How does a binder grip a helical surface where greasy and charged side chains lie side by side? This site, on a MarR family transcriptional regulator from Methanogenium, mixes alanines, leucines and a tryptophan with acidic residues and arginines. Covering the nonpolar groups means approaching charges that are costly to strip of water.

Target sequence: MDVPLPSDLPPGALISIIYRSRNRILGEWASQAGIPVAVMSPLIYLAKHPGATQDEISRRMMIDKAAVARAIRQLEDGGYLTRIPDEANRRRYCISLTEAGIRLAEDAIAASDELDRTITTDVPQEAVPYLLPLLRSMAYTSSIVAKNRDIPGNDTDNTDTFN

Starting nanobody (VHH): QVQLQESGGGLVQAGGSLRLSCAASGTDDIVNDMGWYRQAPGKEREFVAAISLLGITKYADSVKGRFTISRDNAKNTVYLQMNSLKPEDTAVYYCAVELRRRGSEETYDYWGQGTQVTVSS

Residues are numbered sequentially along each chain, not by an antibody scheme. Every structure and binding outcome here comes from computation, and none has been measured. Each mutant is made from, and compared with, the parent sequence, meaning the best design so far.

## Mutant 1

Binder Ser52, in CDR2, rests against target Glu114. Is binding impaired by S52R?

Result: Yes, predicted binding is severely impaired, and no reliable pose emerges. Arginine could in principle pair with glutamate, but it may be too large for this spot.

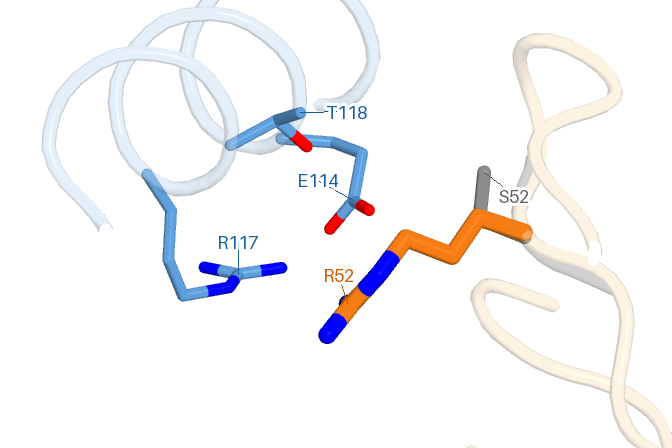
S52R overlaid on the parent's pose, with the old side chain gray, the new one orange, and target Glu114, Arg117 and Thr118 blue. Each close-up shows one of several predicted models, with close polar atoms joined by dashes; the description keeps to bonds found in a majority of the models.

## Mutant 2

Binder Ile56, in CDR2, touches target Thr118. Could I56R give the binder a tighter hold on the target?

Result: No, a far looser hold is predicted, with no dependable placement. The replacement probably sacrifices a useful nonpolar contact.

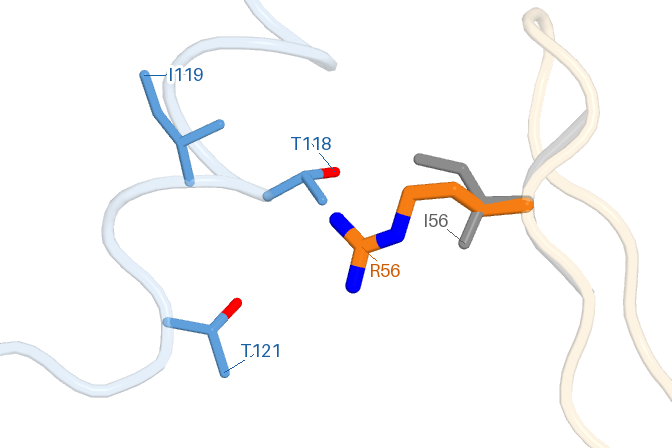
I56R overlaid on the parent's pose, near target Thr118, Ile119 and Thr121.

## Mutant 3

Binder Arg100, in CDR3, lies against target Ala110 and forms a salt bridge with Asp113. What happens to binding if we go with R100N?

Result: Predicted binding gets much weaker, and the pose is uncertain. Short, neutral asparagine cannot form that bridge and probably lacks the reach to pack as arginine does.

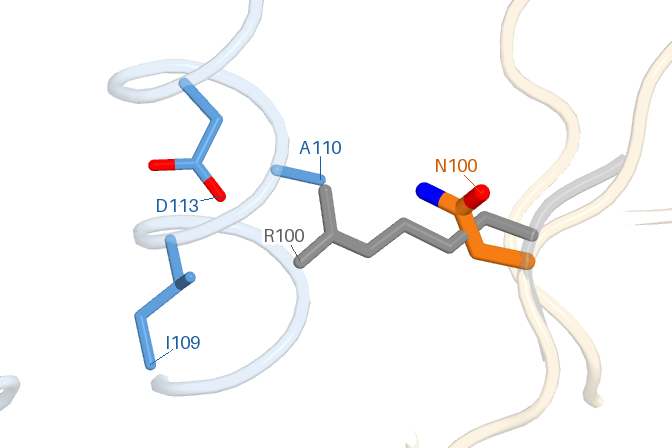
R100N with target Ile109, Ala110 and Asp113.

## Mutant 4

Binder Ile30, in CDR1, contacts target Glu106 and Ala110. Does I30R make this a better binder?

Result: No, a worse one in the prediction. Arg30 keeps target Ala110 and trades Glu106 for Asp107 without forming a salt bridge, while binder Arg100 loses its Ala110 contact. The new charge may shed water for little return.

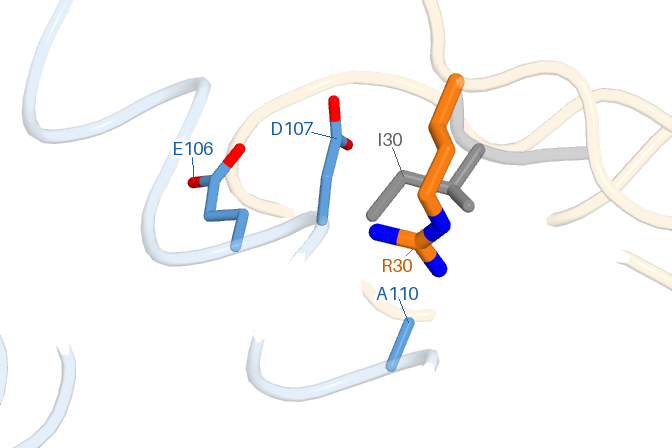
I30R with target Glu106, Asp107 and Ala110.

## Mutant 5

Binder Asp109, in CDR3, makes no consistent contact with the target. Is binding impaired by D109T?

Result: No, predicted binding is preserved. Threonine also makes no lasting contact, which likely explains the indifference. The parent sequence keeps aspartate.

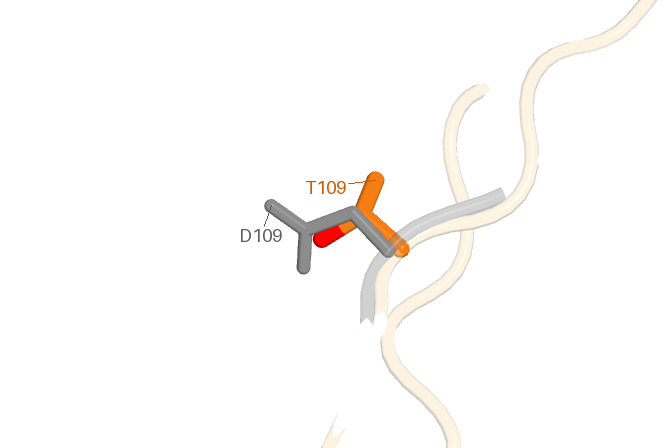
D109T, with no target residue near enough to draw.

## Mutant 6

Binder Leu54, in CDR2, nestles among target Ile25, Trp29, Ala111, Glu114 and Leu115. Could L54F tighten the binder's hold?

Result: No, the computed hold is far looser, with no trustworthy pose. Phenylalanine suits a mostly nonpolar pocket chemically, but its rigid ring may not fit.

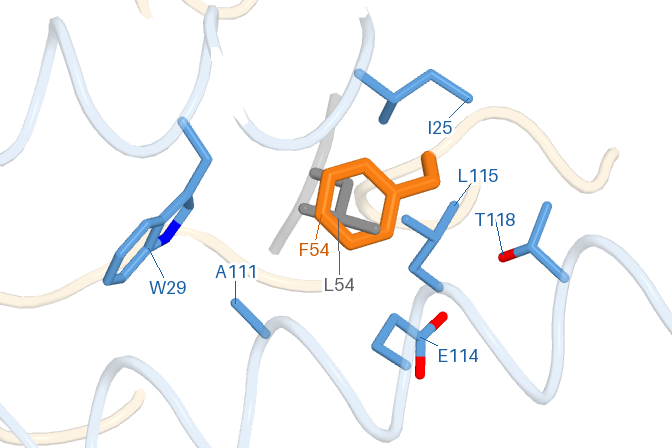
L54F with target Ile25, Trp29, Ala111, Glu114, Leu115 and Thr118.

## Mutant 7

Binder Leu53, in CDR2, covers target Ala110 and Ala111. What happens to binding with L53D?

Result: Modelled binding gets much weaker, and the binder cannot be placed reliably. A carboxylate is presumably unwelcome against two methyl groups flanked by acidic residues.

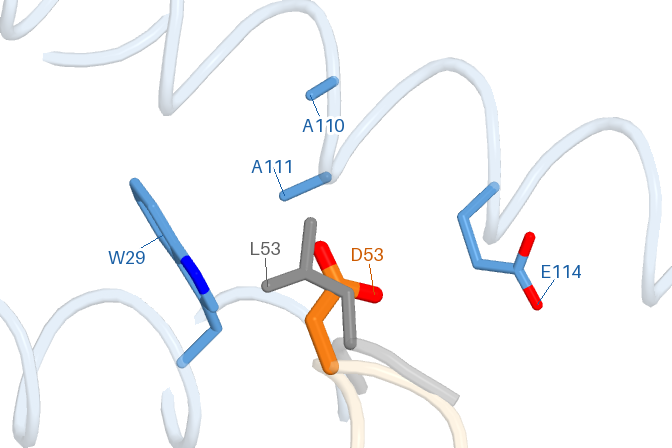
L53D overlaid on the parent's pose, near target Trp29, Ala110, Ala111 and Glu114.

## Mutant 8

Binder Leu54 reaches target Ile25, Trp29 and Leu115 in its pocket. Does L54V make this a better binder?

Result: No, a far worse one is predicted, without a credible pose. Valine is a carbon shorter and branches nearer the backbone, so it may leave the pocket underfilled.

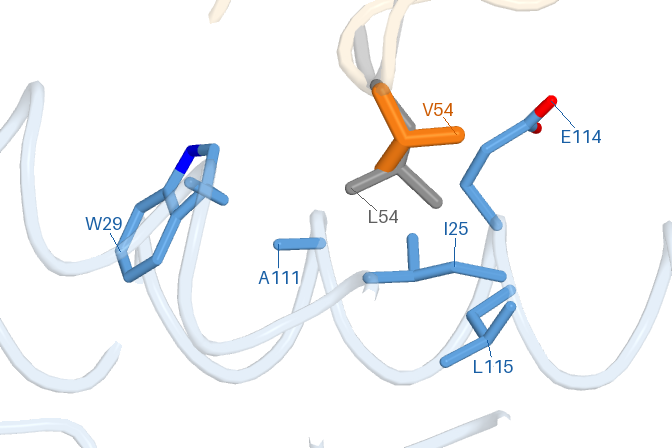
L54V overlaid on the parent's pose, near target Ile25, Trp29, Ala111, Glu114 and Leu115.

## Mutant 9

Binder Leu53 sits on target Ala110 and Ala111. Is binding impaired by L53M?

Result: Not at all; predicted binding is enhanced. Met53 keeps both alanines and also reaches target Glu114. Its flexible, unbranched chain probably spreads over the surface better while staying nonpolar. L53M joins the parent sequence.

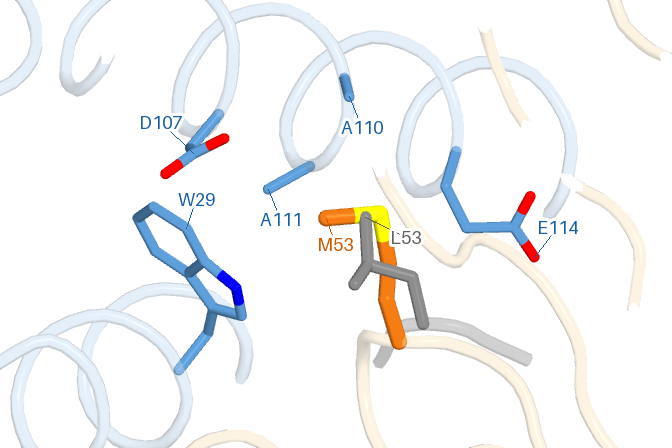
L53M with target Trp29, Asp107, Ala110, Ala111 and Glu114.

## Mutant 10

Binder Leu54 touches target Glu114 as well as the pocket's nonpolar residues. Could L54R give a tighter hold?

Result: No, a far looser hold is expected, and the pose is unresolved. Burying a long, charged side chain likely costs more than any attraction to the glutamate repays.

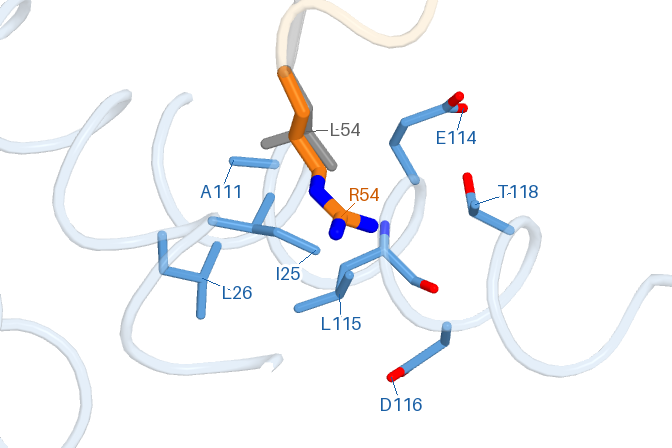
L54R overlaid on the parent's pose, near target residues including Ile25, Ala111, Glu114 and Leu115.

## Mutant 11

Binder Leu54, now beside Met53, contacts target Ile25, Trp29, Ala111, Glu114 and Leu115. What happens to binding if we go with L54I?

Result: Nothing really; predicted binding is roughly unchanged. Ile54 keeps these contacts except Trp29, and binder Arg100 loses its salt bridge. Meanwhile binder Ser52 switches from packing to hydrogen bonding with target Glu114, and framework Asn73 engages target Gln32 more fully. Gains and losses may cancel. The parent sequence keeps leucine.

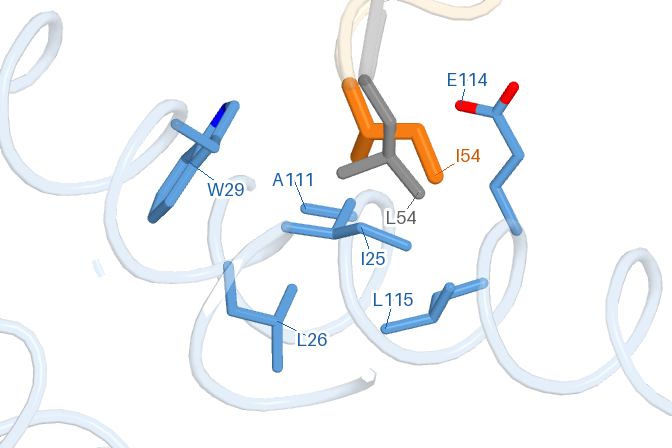
L54I with target Ile25, Leu26, Trp29, Ala111, Glu114 and Leu115.

## Mutant 12

Binder Asn32, in CDR1, only grazes target Ala110. Does N32M make this a better binder?

Result: Yes, it is predicted to. Met32 settles against target Ala110, and binder Met53 picks up target Trp29. A longer, nonpolar side chain seems to cover the alanine better than a short amide does. N32M is carried forward.

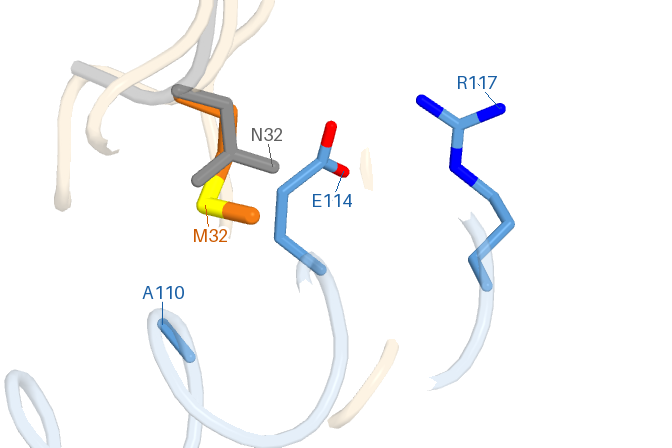
N32M with target Ala110, Glu114 and Arg117.

## Mutant 13

With both new methionines present, binder Leu54 still occupies the pocket by target Ile25 and Trp29. Is binding impaired by L54I here?

Result: No, computed binding is preserved. Ile54 retains all of leucine's partners, and binder Ser52 and Asn73 gain hydrogen bonds as before. However, binder Met53 loses target Trp29 and binder Arg100 loses target Ala110, suggesting another even trade. Leucine stays.

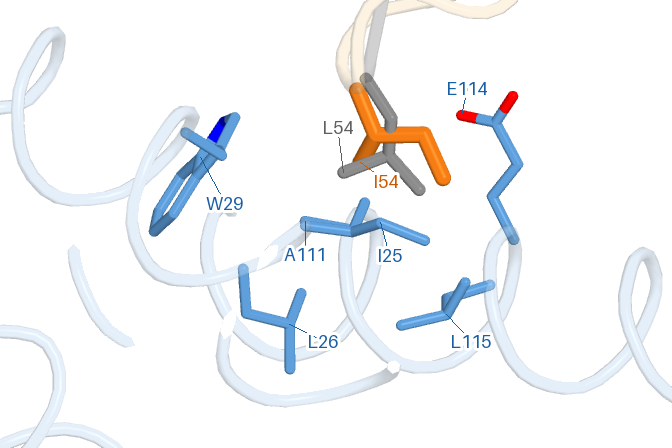
L54I among target Ile25, Leu26, Trp29, Ala111, Glu114 and Leu115.

## Mutant 14

Binder Asp33, in CDR1, lies near target Glu114, which is also negative. Could D33V give the binder a tighter hold?

Result: Yes, a tighter hold is predicted. Val33 only brushes target Glu114 and Arg117, and binder Met53 shifts from target Trp29 to Glu114. Binder Glu98, in CDR3, gains a salt bridge with target Arg117, though it also nears Glu114. The benefit probably comes from removing the aspartate's repulsion and allowing that bridge, more than from valine's own packing. D33V joins the parent sequence.

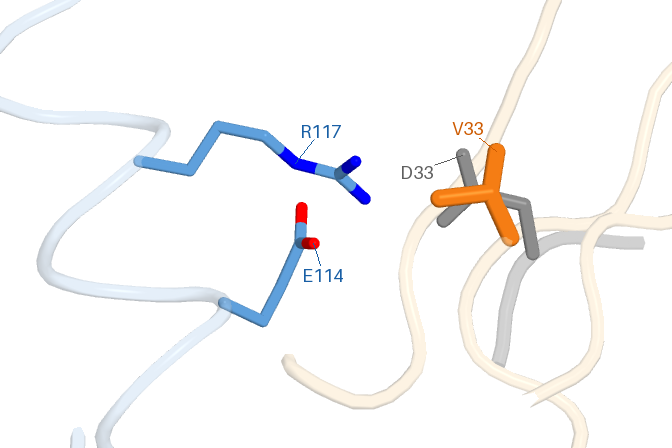
D33V with target Glu114 and Arg117.

## Mutant 15

In the parent sequence carrying Val33, binder Leu54 has the same pocket partners, including target Trp29 and Leu115. What happens to binding with L54I now?

Result: Predicted binding gets weaker. Ile54 keeps those partners and the extra hydrogen bonds of binder Ser52 and Asn73 appear again, but binder Ser52 and Met53 both lose packing against target Glu114. That loss may matter, although the contacts do not clearly explain why this background is less tolerant. Leucine is retained.

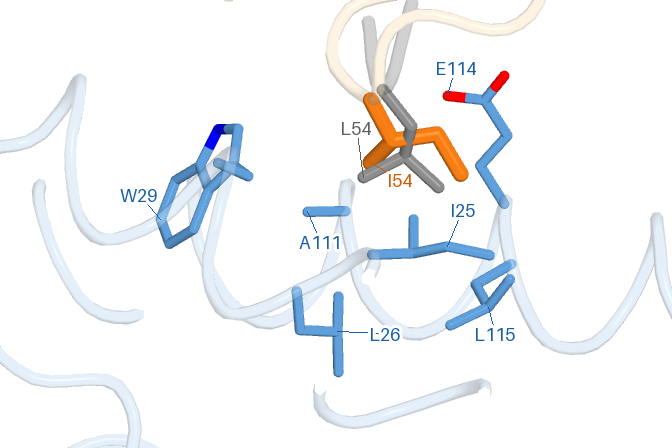
L54I beside target Ile25, Leu26, Trp29, Ala111, Glu114 and Leu115.

## Mutant 16

Binder Ser52 still leans on target Glu114. Does S52H make this a better binder?

Result: No, a far worse one in the model. His52 both packs and hydrogen bonds with target Glu114, while binder Met53 leaves that residue for Trp29 and binder Arg102 loses packing against target Arg103. The ring may crowd its neighbors, at a cost the hydrogen bond cannot cover.

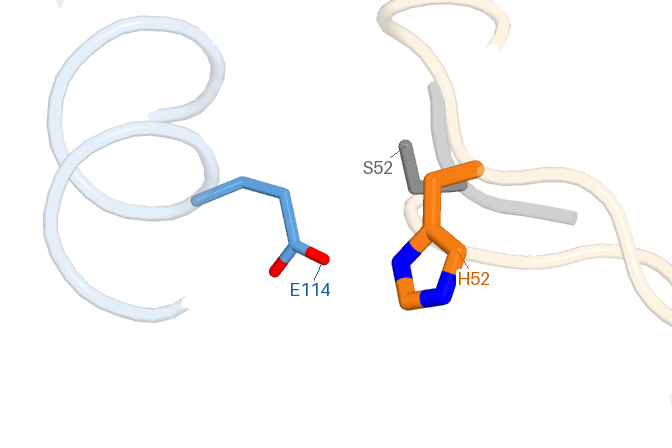
S52H with target Glu114.

## Mutant 17

Binder Ile30 lies across target Glu106 and Ala110. Is binding impaired by I30T?

Result: Yes, predicted binding is impaired. Thr30 keeps target Ala110 and hydrogen bonds to Asp107 but gives up Glu106, and binder Asp28 loses its salt bridge with target Arg103. As with arginine here, a polar group seems a poor exchange for isoleucine's packing.

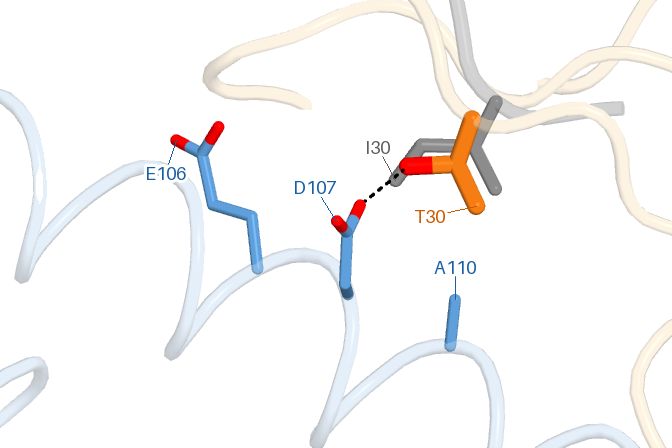
I30T with target Glu106, Asp107 and Ala110.

## Mutant 18

Binder Ser52 has target Glu114 as its packing partner. Could S52L tighten the hold?

Result: No, the modelled hold is looser. Leu52 keeps the contact, and binder Met53 and Leu54 gain backbone hydrogen bonds to target Glu114, but binder Glu98 loses its bridge to target Arg117. Added bulk may again be shifting the interface. Serine stays.

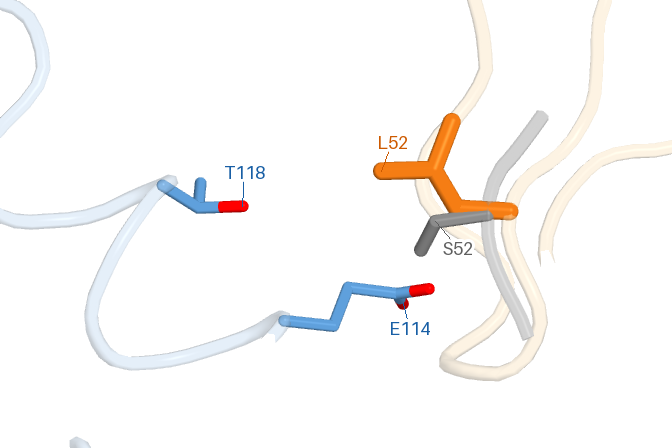
S52L with target Glu114 and Thr118.

## What this target wants

The best design is N32M+D33V+L53M. It is predicted to bind far better than the starting nanobody, and its interface is modelled with confidence.

Final sequence: QVQLQESGGGLVQAGGSLRLSCAASGTDDIVMVMGWYRQAPGKEREFVAAISMLGITKYADSVKGRFTISRDNAKNTVYLQMNSLKPEDTAVYYCAVELRRRGSEETYDYWGQGTQVTVSS

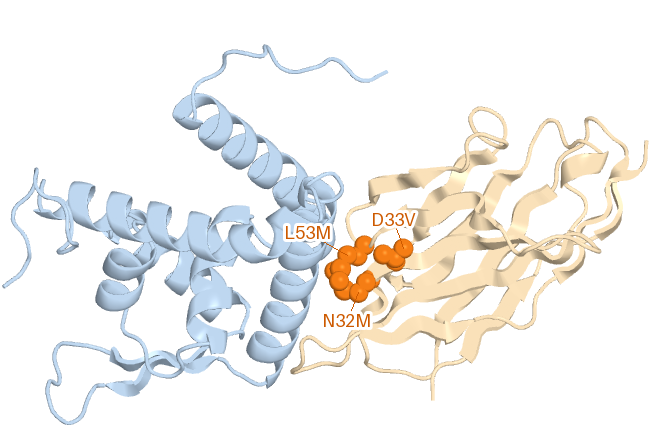
The final complex, with the target pale blue, the binder pale orange and the side chains of N32M+D33V+L53M as orange spheres.

The predictions favor a closely fitted nonpolar center. Binder position 54 does best with leucine in the pocket formed by target Ile25, Trp29, Ala111, Glu114 and Leu115. Isoleucine at best matches it, while valine, phenylalanine and arginine fare far worse. Methionines at binder positions 32 and 53, together with Ile30, cover the patch around target Ala110, and binder Ile56 extends the packing to target Thr118. Binder position 52 favors small serine over every larger residue tried.

Around that center, the favored design pairs its charges: binder Asp28 with target Arg103, binder Glu98 with target Arg117, binder Arg100 with target Asp113, and binder Arg102 with target Glu106 and Asp107. Of these, only Arg100 is tested directly, and replacing it with asparagine carries a large predicted cost. At binder position 33, near target Glu114, neutral valine is preferred to aspartate.

The predictions argue against putting charges at binder positions 30, 53, 54 or 56, against adding bulk at 52, and against trading established packing for a lone hydrogen bond.